A phenylalanine lies at the centre of this site on the medium/long-chain acyl-CoA thioesterase YigI from Pseudomonadota. It sits on a beta sheet among leucine and isoleucine side chains, with arginines and a lysine at the rim, and an 86-residue minibinder lays two helices across it. Every structure and binding effect described here is computed by a predictive model, not measured.

Target sequence: MSVSIPAGFTALHLRPNPYIEACGPLYGRLDAGQLVLGLRVEHRHCNPGGTCHGGMLTTLADMLLVLGATLQAGDTRYMLTVNLNCDFIGPAAHGSWLEGRLQVLRRTRSLVFCQGAITADGALVLRLNGIAKPSGEPDPSFSPARLMGGAAQP

Starting binder sequence: SSEENMTPQERPNKTIKAMIYRVLPILEERARGTNDLKTLQFMLEIVDSFLEVNGELSDPVAKALFADASKLQALLRRKIAEAKGQ

A model of the two together, with the target as the first chain:
């Protein structure tokens, strides 16, 4: 069966990133201005036991941290990961739809403190805490619309 | 107090302090092991944010983190001055 992407999600338009290209495509939508990051668990993401590899979940958690901090803290600078802690508390089966959401807890001049979660078909599978650090210059061309990019926009 | 009795702001503050607690000793070790100016300046920006957060809080954990971050800030400032030839 062809695996559909849930309504409202589009493939993210990211800077060239061979690592994420090998893992992707990553999907996104906005919910009241907040990022919802999506991924369909495919065979290539799975460990030998047939569930999403913990390292793949960690990759998604890191992208959630940096993209979520950019969008939700309102800072278009490139985000560096200073800290990422992940608690793996449930399996993500092959074929499940992963959704990640991030909460900004505090922003200082130099850091964004965050927490977040990833669900698989609505069941919690990962909790994260993280610190993102804006670096370099603001990118005036960055926008949520460009990130969500648009050939198939509803 | 337990998490059930925390105010809405006390829970995020507890999470933030836990993240600082985990990162701060690693920064201290790295700061002692490098004289690279850009690395030292990068770490100082992080430590300054840790001081800002914990300086706003009055609980014993925040005060202890503030004290540790203050010592690291002083070390970083001294090493930065030395790296600049000052």
């Amino acid at each position: 069966m062809s695996v559909s992407i849930p309504a409202g999600f589009t493939a993210l338009h990211l800077r060239p990133n061979p690592y994420i290209e090998a893992c992707g495509p990553l999907y996104g939508r906005l919910d009241a201005g907040q990022l919802v990051l999506g991924l369909r668990v495919e065979h290539r993401h799975c460990n030998p036991g047939g569930t999403c590899h913990g390292g793949m979940l960690t990759t998604l958690a890191d992208m959630l941290l940096v993209l979520g901090a950019t969008l939700q803290a309102g800072d278009t600078r490139y985000m560096l990961t200073v800290n990422l802690n992940c608690d793996f508390i449930g399996p993500a089966a092959h074929g499940s739809w992963l959704e990640g959401r991030l909460q900004v807890l505090r922003r200082t001049r130099s850091l964004v403190f965050c927490q977040g979660a990833i669900t698989a078909d609505g069941a919690l599978v990962l909790r994260l805490n993280g610190i993102a650090k804006p670096s370099g210059e603001p990118d005036p061309s960055f926008s949520p619309a460009r990130l969500m990019g648009g050939a198939a926009q509803p | 107090s337990s998490e059930e009795n925390m105010t809405p702001q006390e829970r995020p503050n507890k999470t933030i302090k836990a993240m600082i607690y985990r990162v701060l000793p690693i920064l201290e070790e790295r700061a002692r092991g490098t004289n690279d100016l850009k690395t030292l300046q990068f770490m100082l920006e992080i430590v300054d944010s840790f001081l800002e957060v914990n300086g706003e809080l009055s609980d014993p954990v925040a005060k202890a983190l503030f004290a540790d971050a203050s010592k690291l800030q002083a070390l970083l400032r001294r090493k930065i001055a030395e790296a600049k030839g000052q």

That phenylalanine, the target's F113, is surrounded by the binder's I16, M19 and I20 from helix 1 and F50 and V53 from helix 2. At the rim, the binder's E45 forms a salt bridge with target K133, while E52 and E56 pair with target R106. Each step changes the binder and is compared with the baseline, the best design so far.

The first step, E52S in helix 2, is expected to reduce affinity. The glutamate pairs with the target's R106 and rests against T108, whereas serine only grazes T108. Losing the salt bridge with nothing in return is the likely cost, and the starting design remains the baseline.

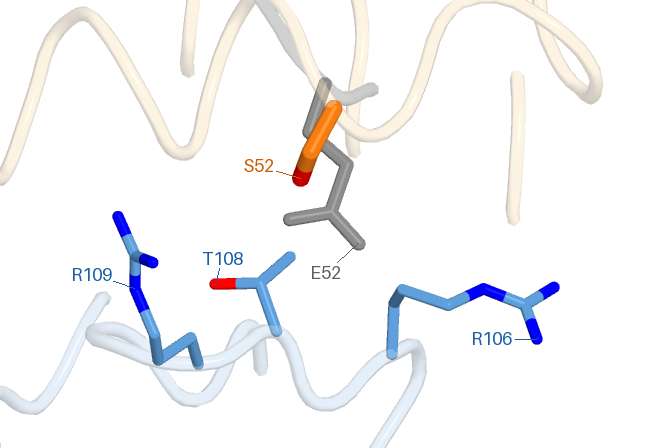
E52S beside target R106, T108 and R109, with the old side chain in gray, the new one in orange and target residues in blue. Throughout, dashed lines are the polar contacts of just the one model drawn; some don't hold up in repeat predictions, and the text doesn't count them.

With M19Y in helix 1 and E52D in helix 2, predicted affinity falls sharply. M19 normally lies against the target's F113, N129, G130 and I131, but this variant cannot be placed reliably on the target. A rigid tyrosine may crowd the sheet, and the shorter aspartate may struggle to reach target R106. Their effects cannot be separated, and both are dropped.

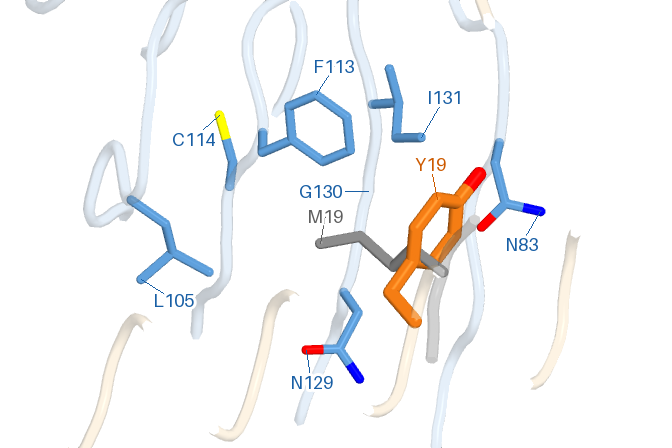
M19Y among target residues including F113, N129, G130 and I131.

Pairing M19F with V53Y is predicted to diminish binding greatly. Both original residues touch the target's F113, and V53 also meets R106. Two added rings may overfill this space, though the modelled complex is too uncertain to show which is responsible. Neither is kept.

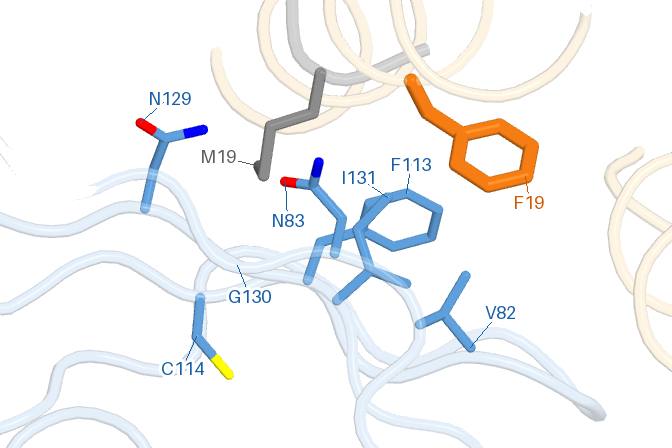
M19F near target N83, F113, G130 and I131.

The next step combines S49D and E52T in helix 2, and predicted affinity rises. S49 hydrogen-bonds to the target's T108 and touches L111. Aspartate preserves those contacts, reaches S110, and adds hydrogen bonds to the backbone of R109, S110 and L111. A carboxylate suits such a loop because it can accept bonds from several backbone NH groups at once.

Meanwhile, T52 only brushes target R106, so that salt bridge is gone, and the binder's V53 loses touch with R106 too. The grip on the loop plausibly outweighs these losses, although neither change is tested alone. Both enter the baseline.

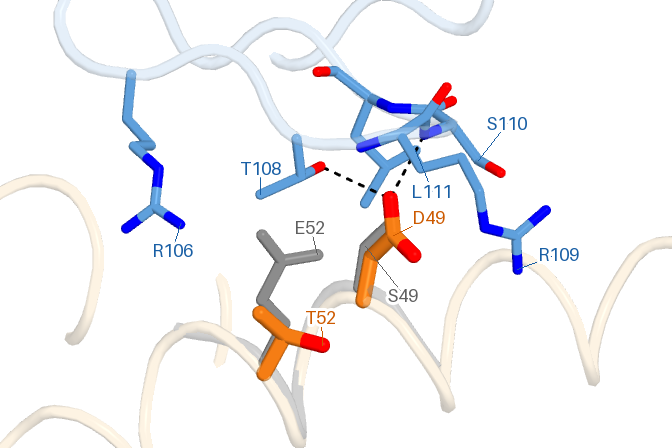
S49D and E52T alongside target R106, T108, R109, S110 and L111.

Making N35D and F42Y together leaves predicted affinity about the same. Binder position 35 lies in a loop and has no lasting contact with the target in either form. In helix 2, F42 touches the target's L80 and K133, while tyrosine retains only K133. The baseline keeps N35 and F42.

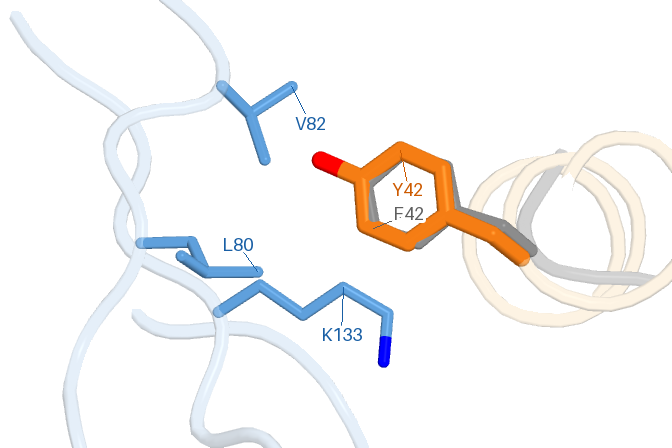
F42Y with target L80, V82 and K133.

F50W, in helix 2, is expected to reduce affinity severely. F50 nestles against the target's L111, F113 and I131, the hydrophobic heart of the site. With tryptophan, no dependable bound arrangement emerges, suggesting that the larger ring system does not fit. F50 stays.

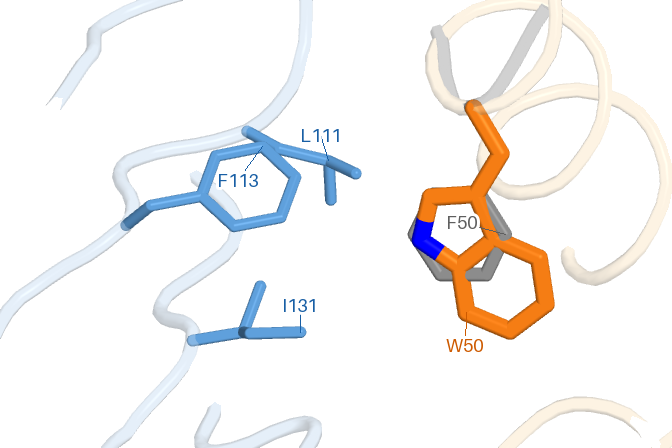
F50W facing target L111, F113 and I131.

Predicted affinity falls with I46T, one turn earlier in the same helix. Isoleucine spans the target's V82, L111 and K133, but the smaller, more polar threonine reaches only L111. New hydrogen bonds from the binder's E45 and D49 to target S110 apparently fail to repay the lost nonpolar contact, and I46 is retained.

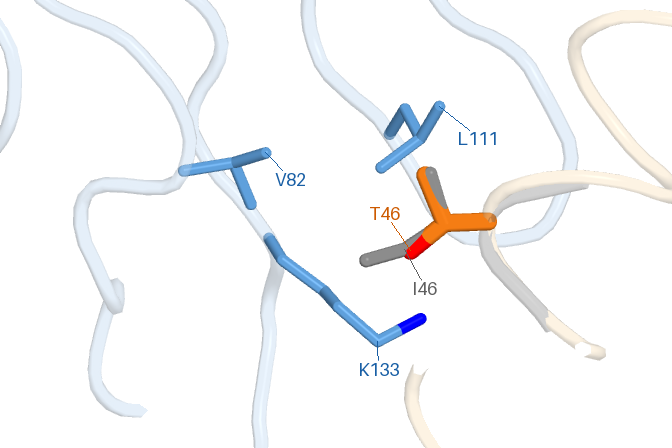
I46T next to target V82, L111 and K133.

Together, E45Y and D48S in helix 2 are predicted to diminish binding markedly. E45 forms a salt bridge with the target's K133, while D48 just skims R109. The variant's placement is uncertain, but it removes two negative charges facing a positive rim. The lost salt bridge is a reasonable suspect, though not an isolated one, and both changes are discarded.

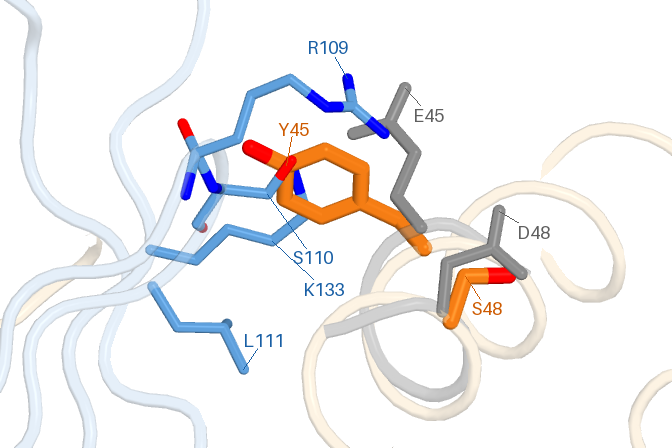
E45Y and D48S laid onto the baseline's pose, with target R109, S110, L111 and K133.

M19W on its own sends predicted affinity steeply down. Methionine's fit against the target's F113 and the strand from N129 to I131 gives way to a complex that cannot be modelled with confidence. This points to limited room for rings at binder position 19, in line with the steps containing M19Y and M19F. Methionine remains.

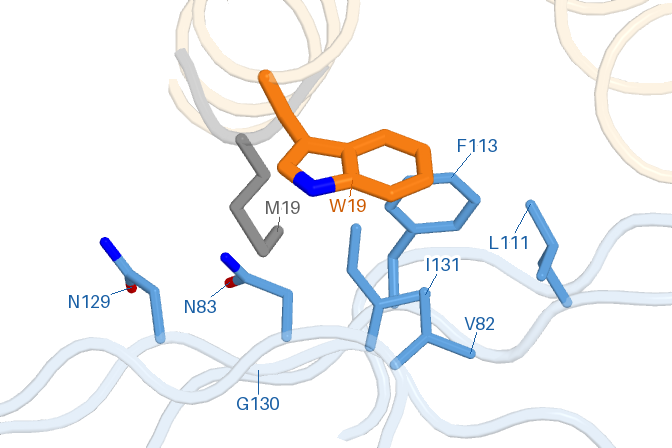
M19W amid target residues including L111, F113, N129 and I131.

A step combining I46V and F50R is expected to reduce affinity greatly. Valine trims the side chain that meets the target's V82, L111 and K133, while arginine puts a charge where F50 covers L111, F113 and I131. Burying that charge seems the harsher change, but there is no trustworthy structure to confirm it. The baseline stands.

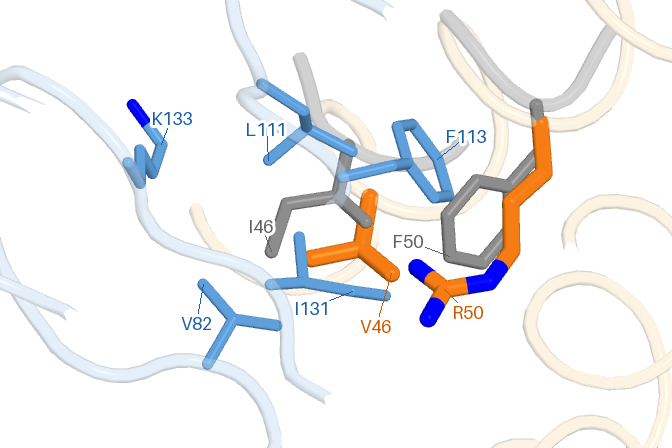
I46V and F50R with target V82, L111, F113, I131 and K133.

V53L, in helix 2, is predicted to diminish binding. In the baseline, valine touches only the target's F113, and leucine extends to R106 and T108 as well. The binder's D49 also gains a hydrogen bond to target S110. These added contacts do not explain the decline, though extra bulk beside the loop might. V53 is kept.

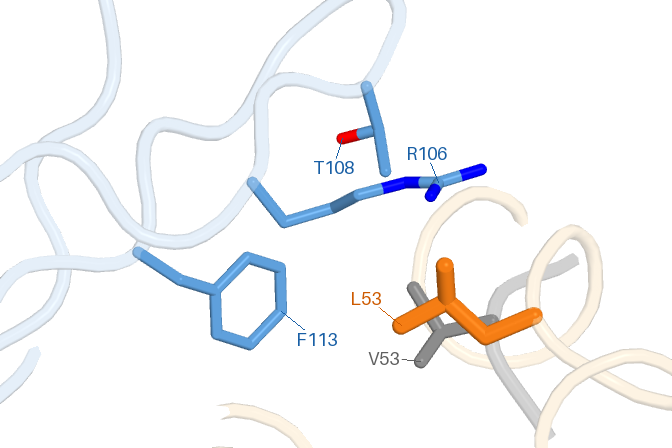
V53L beside target R106, T108 and F113.

When D49V and F50V are made together, predicted affinity falls a long way. Valine at 49 cannot supply aspartate's side-chain hydrogen bonds to the target's T108 to L111 loop, and at 50 it offers much less surface to L111, F113 and I131. Either loss could account for the binder finding no convincing position, and neither change is carried forward.

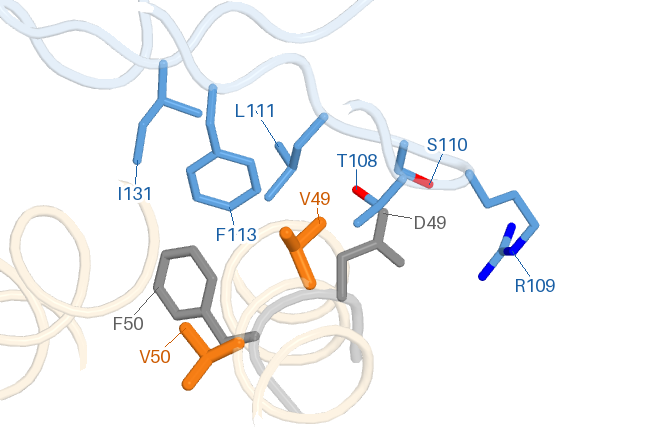
D49V and F50V laid onto the baseline's pose, with target T108 to L111, F113 and I131.

T39E, in helix 2, is expected to enhance affinity. Neither threonine nor glutamate makes persistent contact with the target, so the contacts offer no explanation. Glutamate favors helices more than threonine does, and its charge may complement the basic site from a distance, but both ideas are conjecture. E39 joins the baseline.

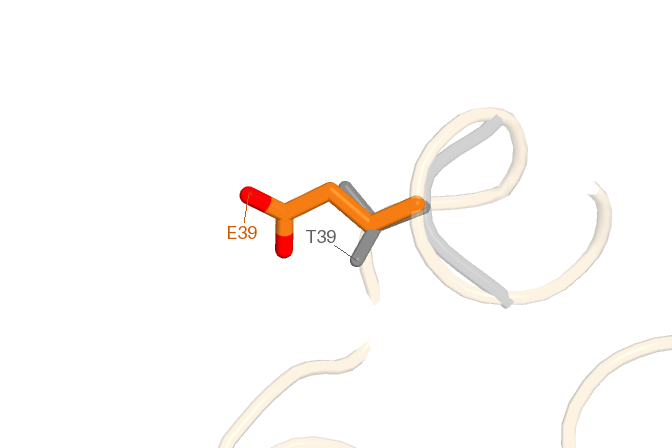
T39E, with no target residue near enough to be drawn.

In helix 1, I16W is predicted to diminish binding drastically. Isoleucine fits against the target's L105, R106 and F113, whereas the tryptophan variant has no well-defined docking position. A bulky ring system probably cannot occupy the same space, and I16 stays.

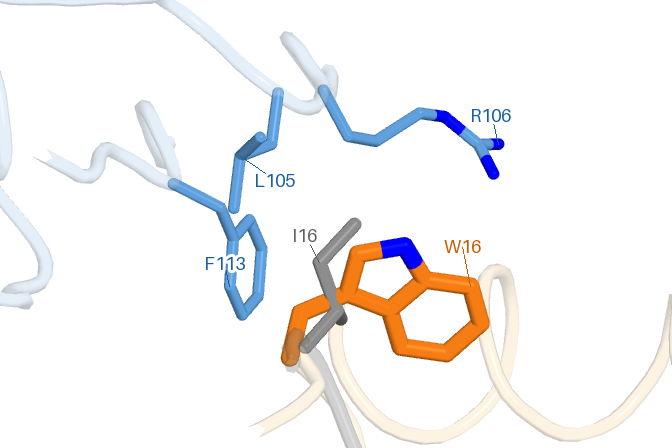
I16W near target L105, R106 and F113.

With V53M, predicted affinity falls. Like leucine, methionine keeps the contact with target F113 and adds R106 and T108, and the binder's D49 again gains a bond to target S110. Flexibility does not appear to make a longer side chain welcome here, so the baseline is unchanged.

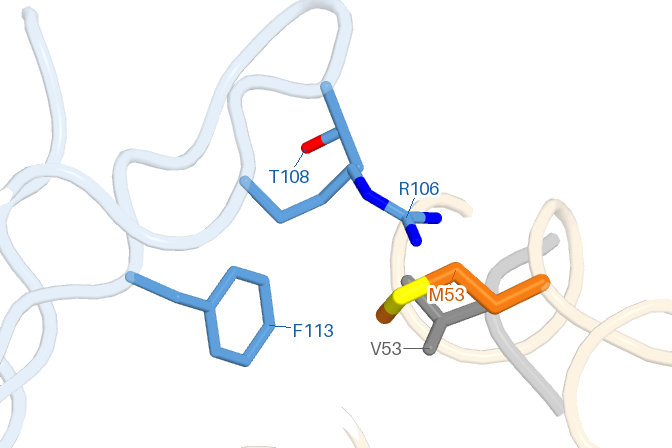
V53M with target R106, T108 and F113.

Two changes in helix 1, P12K and V23T, are predicted to boost binding. Lysine leans on the target's L105 just as proline does. Valine rests against target N83, while threonine makes only glancing contact with V82, N83 and I131. The contacts show no clear source for the gain. Replacing proline may ease the helix, or threonine may suit the partly polar surroundings, but neither can be credited alone. Both are carried forward.

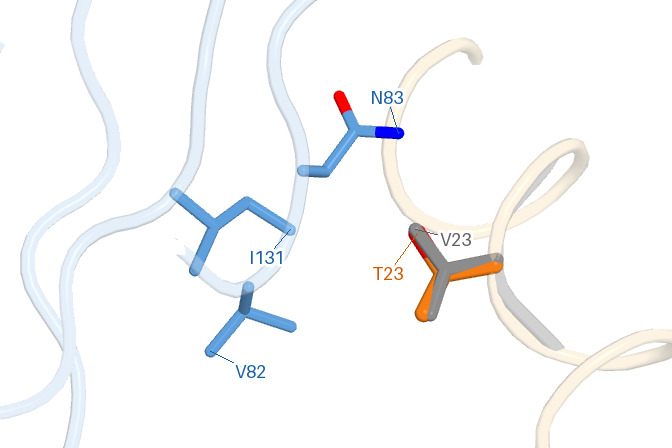
V23T opposite target V82, N83 and I131.

V53Q is expected to reduce affinity. Glutamine still touches the target's F113, reaches T108 and hydrogen-bonds to R106. Elsewhere, the binder's N13, T15 and R22 gain contacts with target R106, N129 and N83, respectively. However, D49 loses its bonds to the backbone of target R109 and L111. Leucine, methionine and glutamine all reach T108 and all fare worse than valine, which suggests that pressing on this loop is costly. Valine is retained.

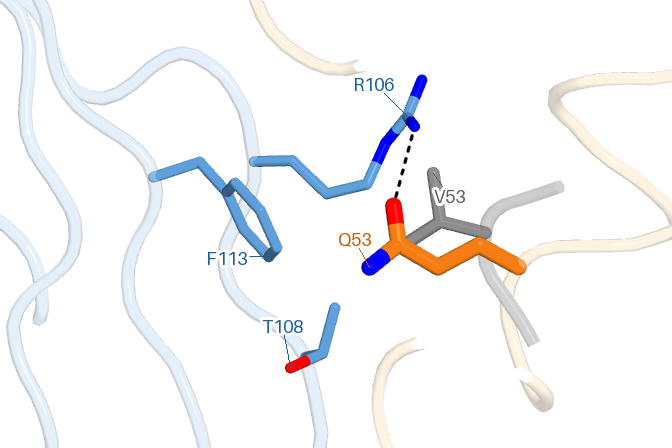
V53Q alongside target R106, T108 and F113.

M19I leaves predicted affinity essentially level. Isoleucine meets the same target residues as methionine: F113, N129, G130 and I131. The binder's T23 gains a hydrogen bond to target N83, while D49 loses one to the backbone of target L111. An aliphatic side chain of similar size thus seems acceptable, but with no clear gain the baseline keeps M19.

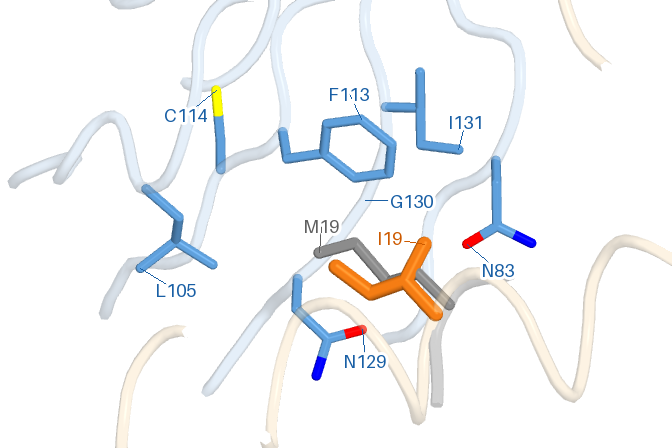
M19I among target residues including N83, F113, N129 and I131.

The best design overall carries P12K, V23T, T39E, S49D and E52T. Its predicted affinity is far above that of the starting design, and its interface is modelled with confidence.

Final binder sequence: SSEENMTPQERKNKTIKAMIYRTLPILEERARGTNDLKELQFMLEIVDDFLTVNGELSDPVAKALFADASKLQALLRRKIAEAKGQ

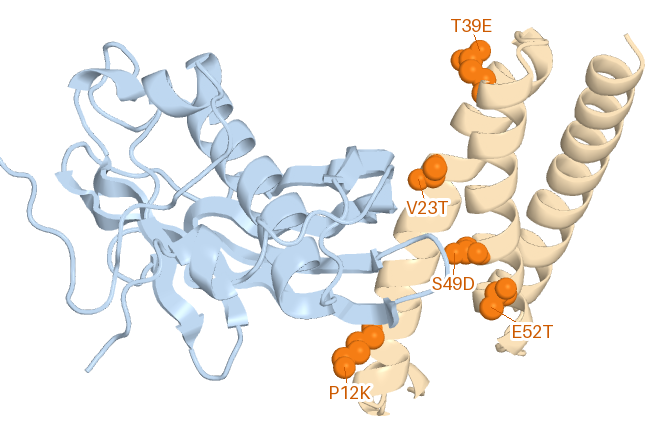
The whole final complex, with the target in pale blue, the binder in pale orange and side chains that differ from the start as orange spheres.

The predictions favor a closely fitted hydrophobic core around the target's F113, L111 and I131, supplied by the binder's I16, M19, I20, I46, F50 and V53. Among the residues tried, they prefer isoleucine at 16 and 46, methionine or isoleucine at 19, phenylalanine at 50 and a compact valine at 53.

Around that core, the favored design is acidic. Its D49 holds the backbone of the target's R109 to L111 loop, E45 pairs with target K133, and E56 pairs with target R106. With aspartate at 49, the design can do without the salt bridge from position 52. Glutamate at 39, and lysine at 12 together with threonine at 23, are also favored, for reasons the contacts leave open.

The predictions argue against tryptophan at 16, 19 or 50, threonine at 46 and longer side chains at 53, even when these add contacts. On the weaker evidence of paired changes, they also discourage other aromatic residues at 19, a small or charged residue at 50, and giving up the acidic side chains at 45, 48 and 49.